Engineer: What is the target, and what is its site like?

Analyst: It is a cytochrome from Enterobacter kobei, possibly just one domain. The site is mostly helical, mixing aromatic and aliphatic side chains with polar ones. All structures and effects here are computed rather than measured.

Engineer: The target sequence is: MNFEEMISALTPHREEVSIKGFKFYARPMTVQEFGEFFYAGKSEKDRNDLMILNCIQNEAGEKVFTDIEQISKLYTTVRSQLAHAVTKASILSDESPDETEKN

The starting minibinder, 91 residues long, is: HISRPAREYLDKIERLARRLFDGPIEDELVRLVNEARNARNDDELERIAEELIDYLEENAKEAIKQAGGPFMVNIIFFLFWQILDLVRYGN

Backbone model:
């Protein structure tokens, strides 16, 4: 098994969320992204905006949002559903780092 | 009545706290999580989430030692921040 095959096999599934008929897909954060968002964000809001910007995709795997200003224009209920989807994909899933360790 | 996302975040925090920590850190985190589950409104939940953050910040050195490094402690902080973002921006 080469490195690319190994990385592909370790890639977790995306969390699908539908909001008013529009489908979004939340990929999990990478370990590097978690650290970058955790330390680079200046507030809880800024961290979640970066998370949504980078991790919310369309079906084809392309980023839906291209800049932070687009995130700030979302209605709060839409934004919270997207943030929850990324958190679920990254941390709450059975494939999260803490769930792959024996307890 | 807290929202389902908030309950999911709190449930994960409790599971991590029980797995990673012993003694006062485990006890206080579990106590505050239970208090948060019983929060009656978003203002109360926000106050308790801030208390969770303050507590873990004050005890971060020992928490990191017990957890074997900062990564899992940072996951717990991240979950606290998801609760704050939810109550401030998500309803």

How do they meet?

Analyst: Through the binder's first and fourth helices. The starting design is our reference until a candidate improves on it.

Engineer: The first candidate has E8M and W81F. Binder Glu8 hydrogen-bonds to target His84, and Trp81 rests against target Phe38, Glu44 and Arg47. Is this bad news for binding?

Analyst: No, it is predicted to be good news, and this becomes the reference. Met8 lies against target Lys88 and Leu92, Phe81 keeps only Phe38, and binder Tyr9 takes up a hydrogen bond to His84. Binder Asp85 loses its salt bridge to target Arg79. Methionine's added nonpolar contact may help, though neither change is tested alone.

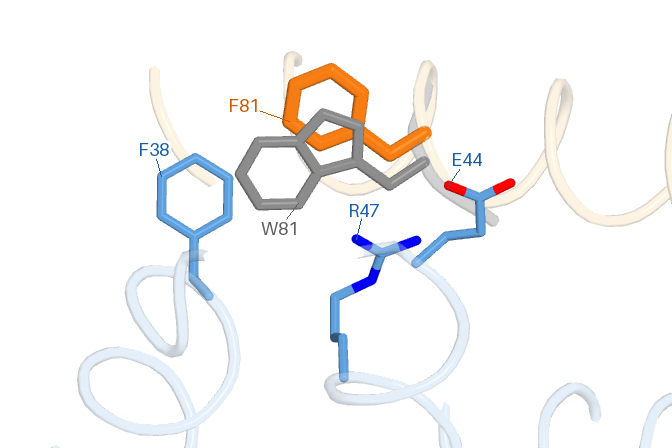
W81F beside target Phe38, Glu44 and Arg47, with the old side chain gray, the new one orange and target residues blue. Each close-up shows one of several predicted models, with close polar atoms joined by dashes; some don't hold up in repeat predictions, and the text doesn't count them.

Engineer: Next are A60E and F80L, where neither original residue steadily touches the target. Is affinity enhanced over the reference?

Analyst: Yes, predicted affinity is enhanced, and both changes carry into the new reference. Neither new residue makes steady contact either, and binder Phe71 loses target Pro97. The contacts don't explain the gain.

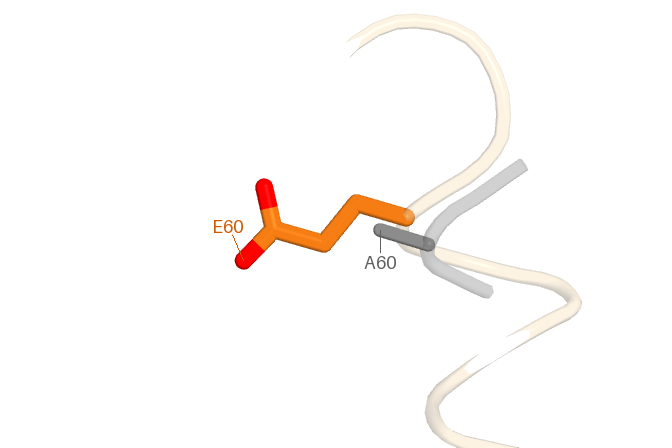
A60E, with no target residue near enough to draw.

Engineer: What happens with N74D and N91H? Binder Asn74 sits against target Phe34 and Phe38 and hydrogen-bonds to Tyr39, while Asn91 grazes target Thr77.

Analyst: Predicted binding stays put, and so does the reference. Asp74, similar in shape to asparagine, keeps those contacts and also leans on Tyr39. His91 makes a backbone hydrogen bond with target Thr76, without evident benefit.

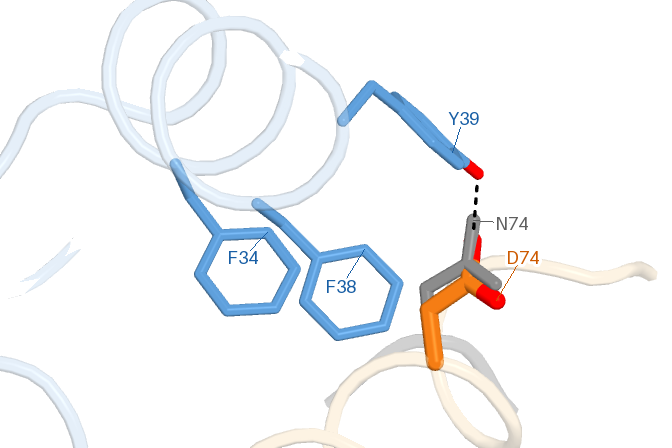
N74D with target Phe34, Phe38 and Tyr39.

Engineer: Is K65R with N74D bad news? Binder Lys65 has no steady target partner, and Asn74 meets the same aromatic trio.

Analyst: Neither good nor bad, by prediction. Arg65 keeps the positive charge and stays out of the interface, while Asp74 preserves the bond to target Tyr39.

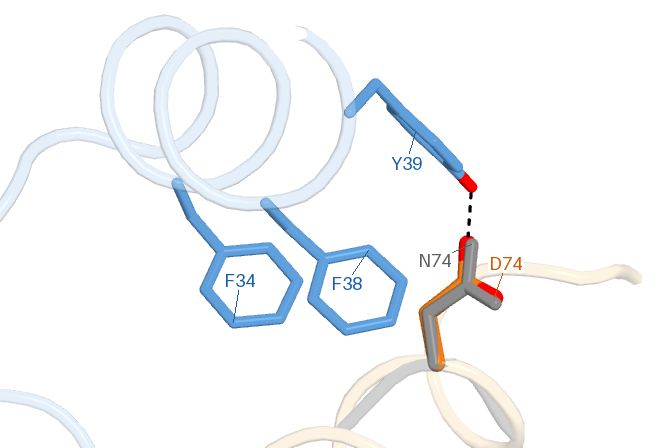
N74D near target Phe34, Phe38 and Tyr39.

Engineer: Does pairing N74D with H1S enhance affinity? His1, at the binder's tip, makes no lasting target contact.

Analyst: No, computed affinity is comparable. Ser1 finds no partner either, and Asp74 sits as before. Binder Gln82 gains a hydrogen bond to target Thr87, apparently to little effect.

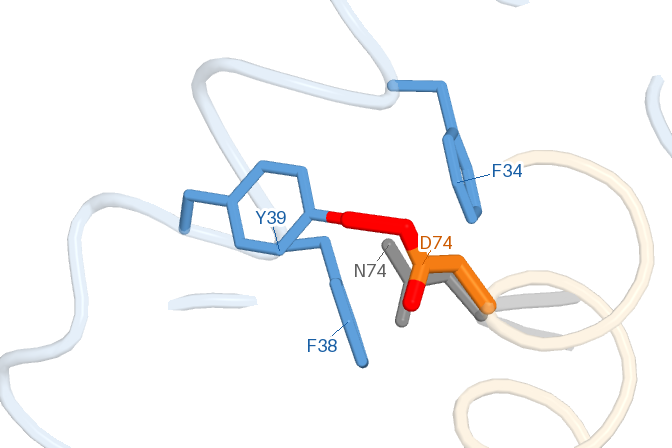
N74D alongside target Phe34, Phe38 and Tyr39.

Engineer: What about N74D with R15K? Binder Arg15, in the first helix, forms a salt bridge with target Glu95.

Analyst: Binding is expected to hold steady. Lys15 pairs with target Glu99 instead, and Asp74 still bonds to Tyr39. One salt bridge plausibly stands in for the other.

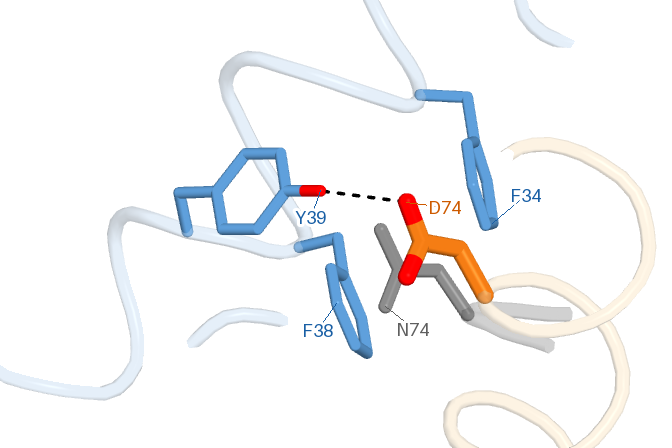
N74D facing target Phe34, Phe38 and Tyr39.

Engineer: Now Q82F and D85E. Binder Gln82 hydrogen-bonds to target Arg47 and Asn48. Asp85 forms a salt bridge with Arg47 and a hydrogen bond with Asn48, close to the like-charged Glu44. Is changing them bad news?

Analyst: Yes, predicted binding is far worse, and the candidate has no reliable placement on the target. Phenylalanine cannot make glutamine's side-chain hydrogen bonds, and the longer glutamate may misplace its charge. Either could be responsible.

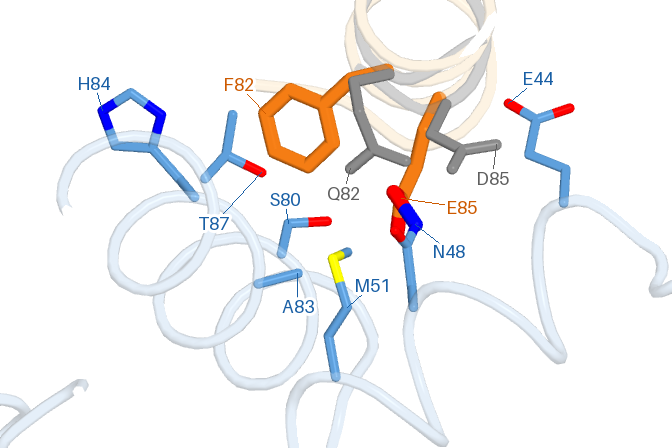
Q82F and D85E among target residues including Glu44, Asn48 and Thr87.

Engineer: Do M8T and N74T enhance affinity? Binder Met8 touches target Lys88 and Leu92, and Asn74 supplies the bond to Tyr39.

Analyst: No, modelled affinity is diminished. Thr8 reaches only Leu92, and Thr74 keeps target Phe34 and Phe38 but loses the hydrogen bond. Threonine may be too short in either place.

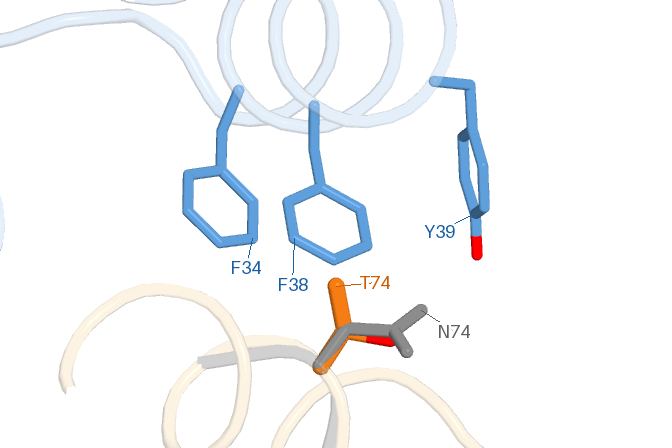
N74T with target Phe34, Phe38 and Tyr39.

Engineer: What happens with L79K and L84W? Binder Leu79 nestles against target Ile91, and Leu84 only brushes target Glu44.

Analyst: Predicted binding drops sharply, and the pose is too uncertain to read contacts from. Lysine would put a charge against a hydrophobic side chain, a likely cost, although tryptophan's bulk could also matter.

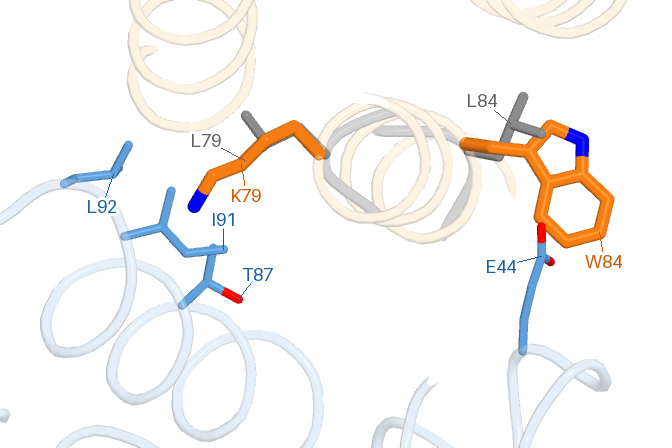
L79K and L84W overlaid on the reference pose, with target Glu44, Thr87, Ile91 and Leu92.

Engineer: Is M8L with Q82T bad news? Binder Met8 spans target Lys88 and Leu92, while Gln82 bonds to Arg47 and Asn48.

Analyst: Yes, very bad in the prediction. Leu8 hardly reaches Leu92, and Thr82 holds Arg47 but loses Asn48. Both replacements are shorter and branched, suggesting that reach matters, though their shares can't be separated.

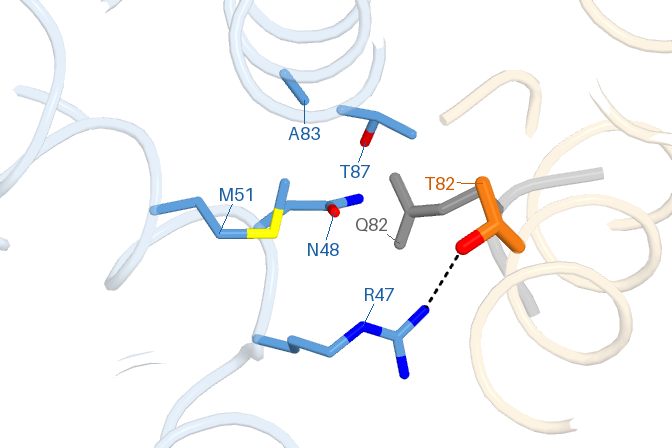
Q82T with target Arg47, Asn48, Met51, Ala83 and Thr87.

Engineer: Binder Phe78 is surrounded by target Met29, Phe34, Phe38, Arg47, Met51, Thr87 and Ile91, and Phe81 touches Phe38. Do F78W and F81R enhance affinity?

Analyst: No, it is predicted to be greatly diminished. Trp78 gains a hydrogen bond to target Asn48 but retains only Phe38, Met51 and Thr87. Arg81 trades Phe38 for Glu44, and binder Gln82 loses its bond to Arg47. The larger ring probably fits the pocket poorly, and losing the aromatic at 81 may compound that.

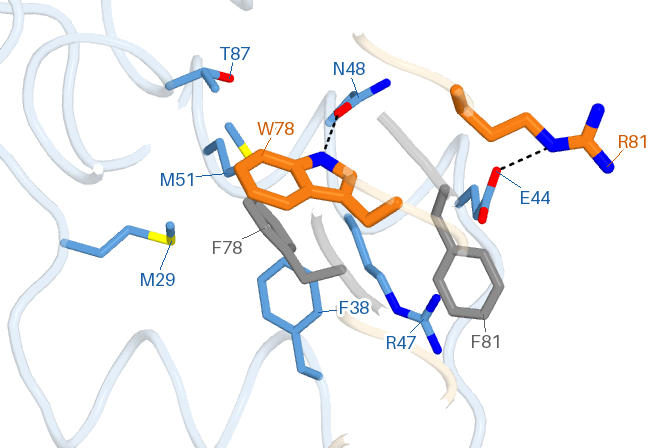
F78W and F81R amid target residues including Met29, Phe38, Glu44, Asn48 and Met51.

Engineer: What happens with Y9A and R15Y? Binder Tyr9 covers target His84, Thr87 and Leu92, hydrogen-bonding to His84, and Arg15 pairs with Glu95.

Analyst: Computed binding falls a long way. Ala9 just skims Leu92, Tyr15 just skims target Pro97, and binder Gln82 again lets go of Arg47. Losing both a broad ring contact and a salt bridge likely loosens the first helix's grip.

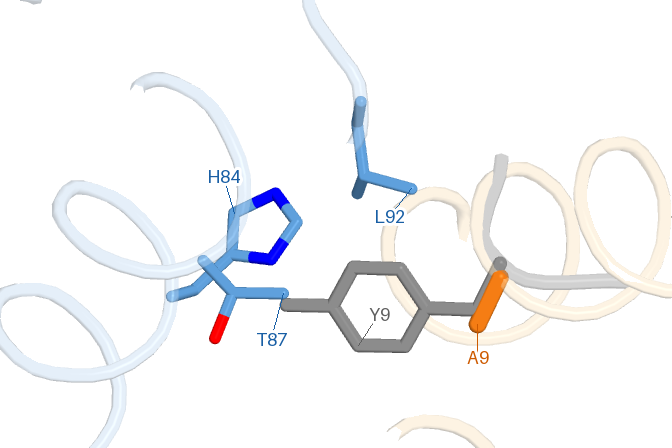
Y9A with target His84, Thr87 and Leu92.

Engineer: Are P5A and N74H bad news? Binder Pro5 rests on target His84, and Asn74 bonds to Tyr39.

Analyst: Yes, predicted binding is worse. Ala5 still touches His84, while His74 contacts target Phe34, Phe38 and Tyr39 without the hydrogen bond. That loss echoes threonine and is a plausible cause, though P5A may contribute.

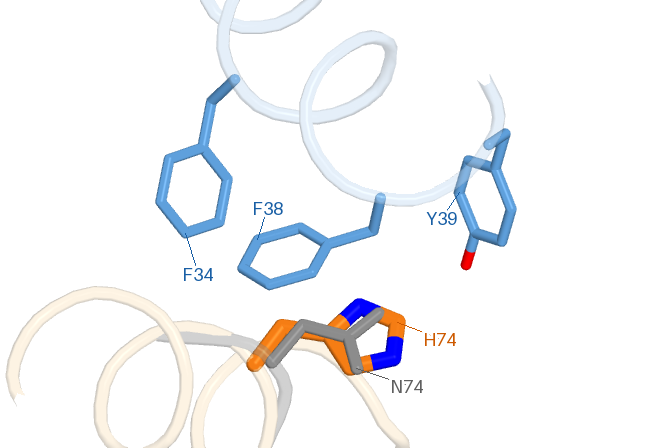
N74H with target Phe34, Phe38 and Tyr39.

Engineer: Do Y9L and N74W enhance affinity? They replace the binder residues that hydrogen-bond to target His84 and Tyr39, respectively.

Analyst: No, expected affinity is much diminished. Leu9 loses His84 and only grazes target Thr87 and Leu92. Trp74 touches Phe34 and Tyr39 but gives up Phe38 and the hydrogen bond. Hydrophobic character alone seems a poor substitute for the original fit.

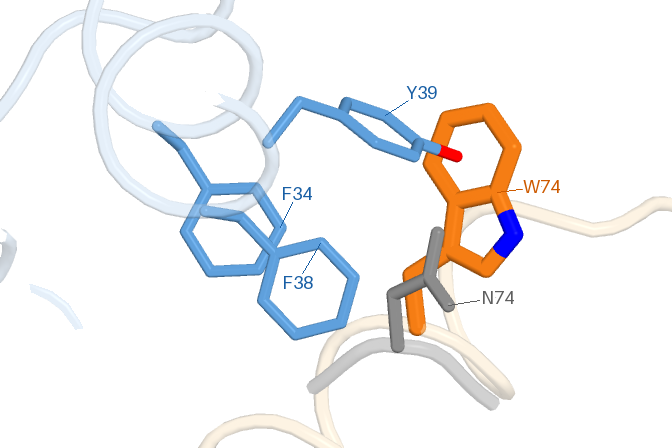
N74W with target Phe34, Phe38 and Tyr39.

Engineer: What happens with L79F and D85R? Binder Leu79 contacts target Ile91, and Asp85 engages Arg47 and Asn48 beside Glu44.

Analyst: Binding is predicted to plunge, leaving no trustworthy pose. Arginine might suit Glu44, but it would swap the salt bridge with Arg47 for repulsion. Phenylalanine may also crowd Ile91.

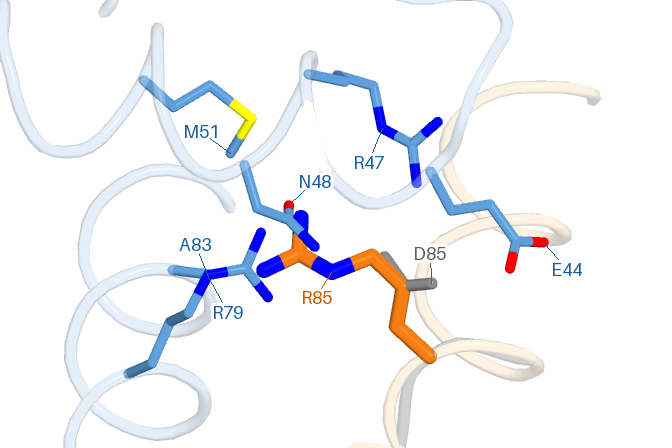
D85R overlaid on the reference pose, with target residues including Glu44, Arg47, Asn48 and Arg79.

Engineer: Are P5E and F81Y bad news? Binder Pro5 touches target His84, and Phe81 touches Phe38.

Analyst: Neither good nor bad in the prediction, so the reference stands. Glu5 keeps His84, and Tyr81 keeps Phe38 while adding target Arg47. Preserving the aromatic ring probably makes this an easy substitution.

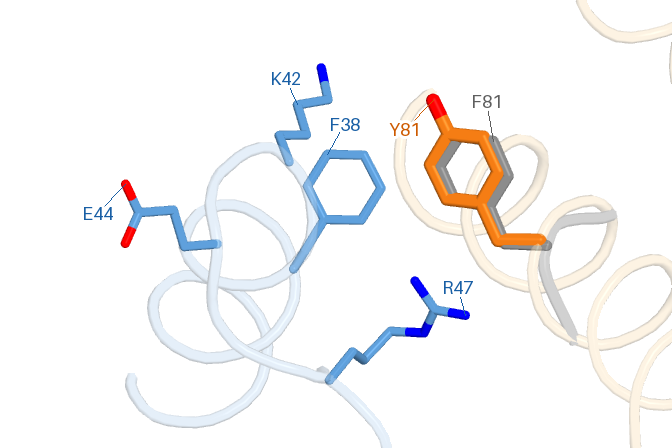
F81Y with target Phe38, Lys42, Glu44 and Arg47.

Engineer: Do P5Y and Y9Q enhance affinity? Binder Pro5 and Tyr9 both meet target His84, and Tyr9 also covers Thr87 and Leu92.

Analyst: No, predicted affinity is far lower, with no dependable binding position. Every candidate lacking Tyr9 fares much worse, which suggests its ring matters, but each carries a second change. Here Tyr5 could also be too bulky.

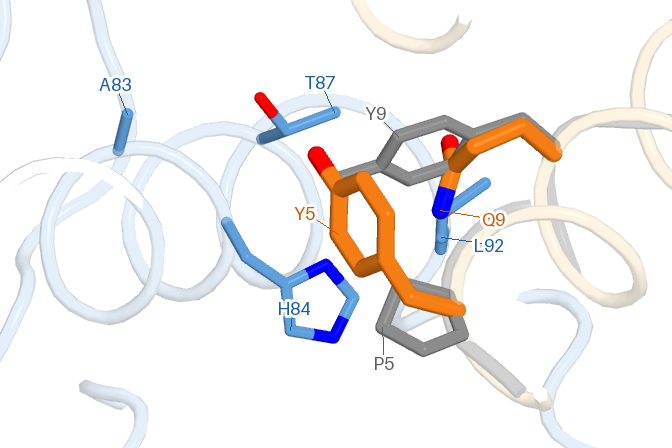
Y9Q and P5Y overlaid on the reference pose, with target Ala83, His84, Thr87 and Leu92.

Engineer: What happens with F21L and N74D? Binder Phe21 lies in a loop without steady target contact, and Asn74 meets target Phe34, Phe38 and Tyr39.

Analyst: Modelled binding is about level. Leu21 has no steady partner either, and binder Phe71 regains target Pro97. Asp74 again keeps the Tyr39 bond, which may be why it is consistently tolerated.

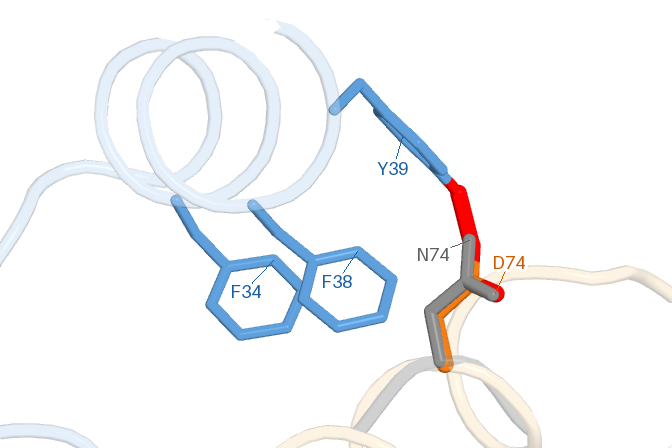
N74D next to target Phe34, Phe38 and Tyr39.

Engineer: Which design is best overall?

Analyst: The second candidate, carrying E8M, W81F, A60E and F80L. It is predicted to bind far better than the start, with a confidently modelled interface. Its sequence is: HISRPARMYLDKIERLARRLFDGPIEDELVRLVNEARNARNDDELERIAEELIDYLEENEKEAIKQAGGPFMVNIIFFLLFQILDLVRYGN

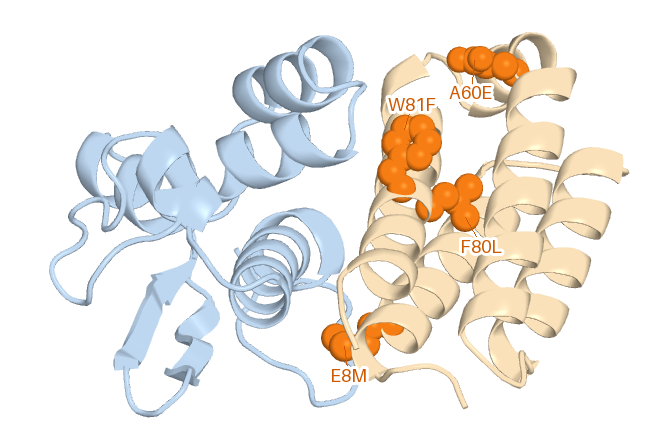
The final complex, with the target pale blue, the binder pale orange and side chains that differ from the start as orange spheres.

Engineer: So what does this target want from a binder?

Analyst: With the caution that all changes come in pairs, the predictions favor a fitted hydrophobic center edged by polar bonds. On the binder's fourth helix, that means Phe78 in the pocket lined by target Phe34, Phe38, Met51 and Ile91, with Ile75 and Leu79 against Ile91, and phenylalanine or tyrosine at 81 against Phe38. Binder position 74 suits asparagine or aspartate, bonding to target Tyr39, while Gln82 and Asp85 suit target Arg47 and Asn48.

On the binder's first helix, they favor Met8 reaching target Lys88 and Leu92, Tyr9 against His84, and positive side chains at 12 and 15 near the target's acidic stretch around Glu95.

They argue against enlarging binder residue 78, putting charge or extra bulk at 79, reversing the charge at 85, shortening 8, 9 or 82, and giving up the hydrogen bond at 74.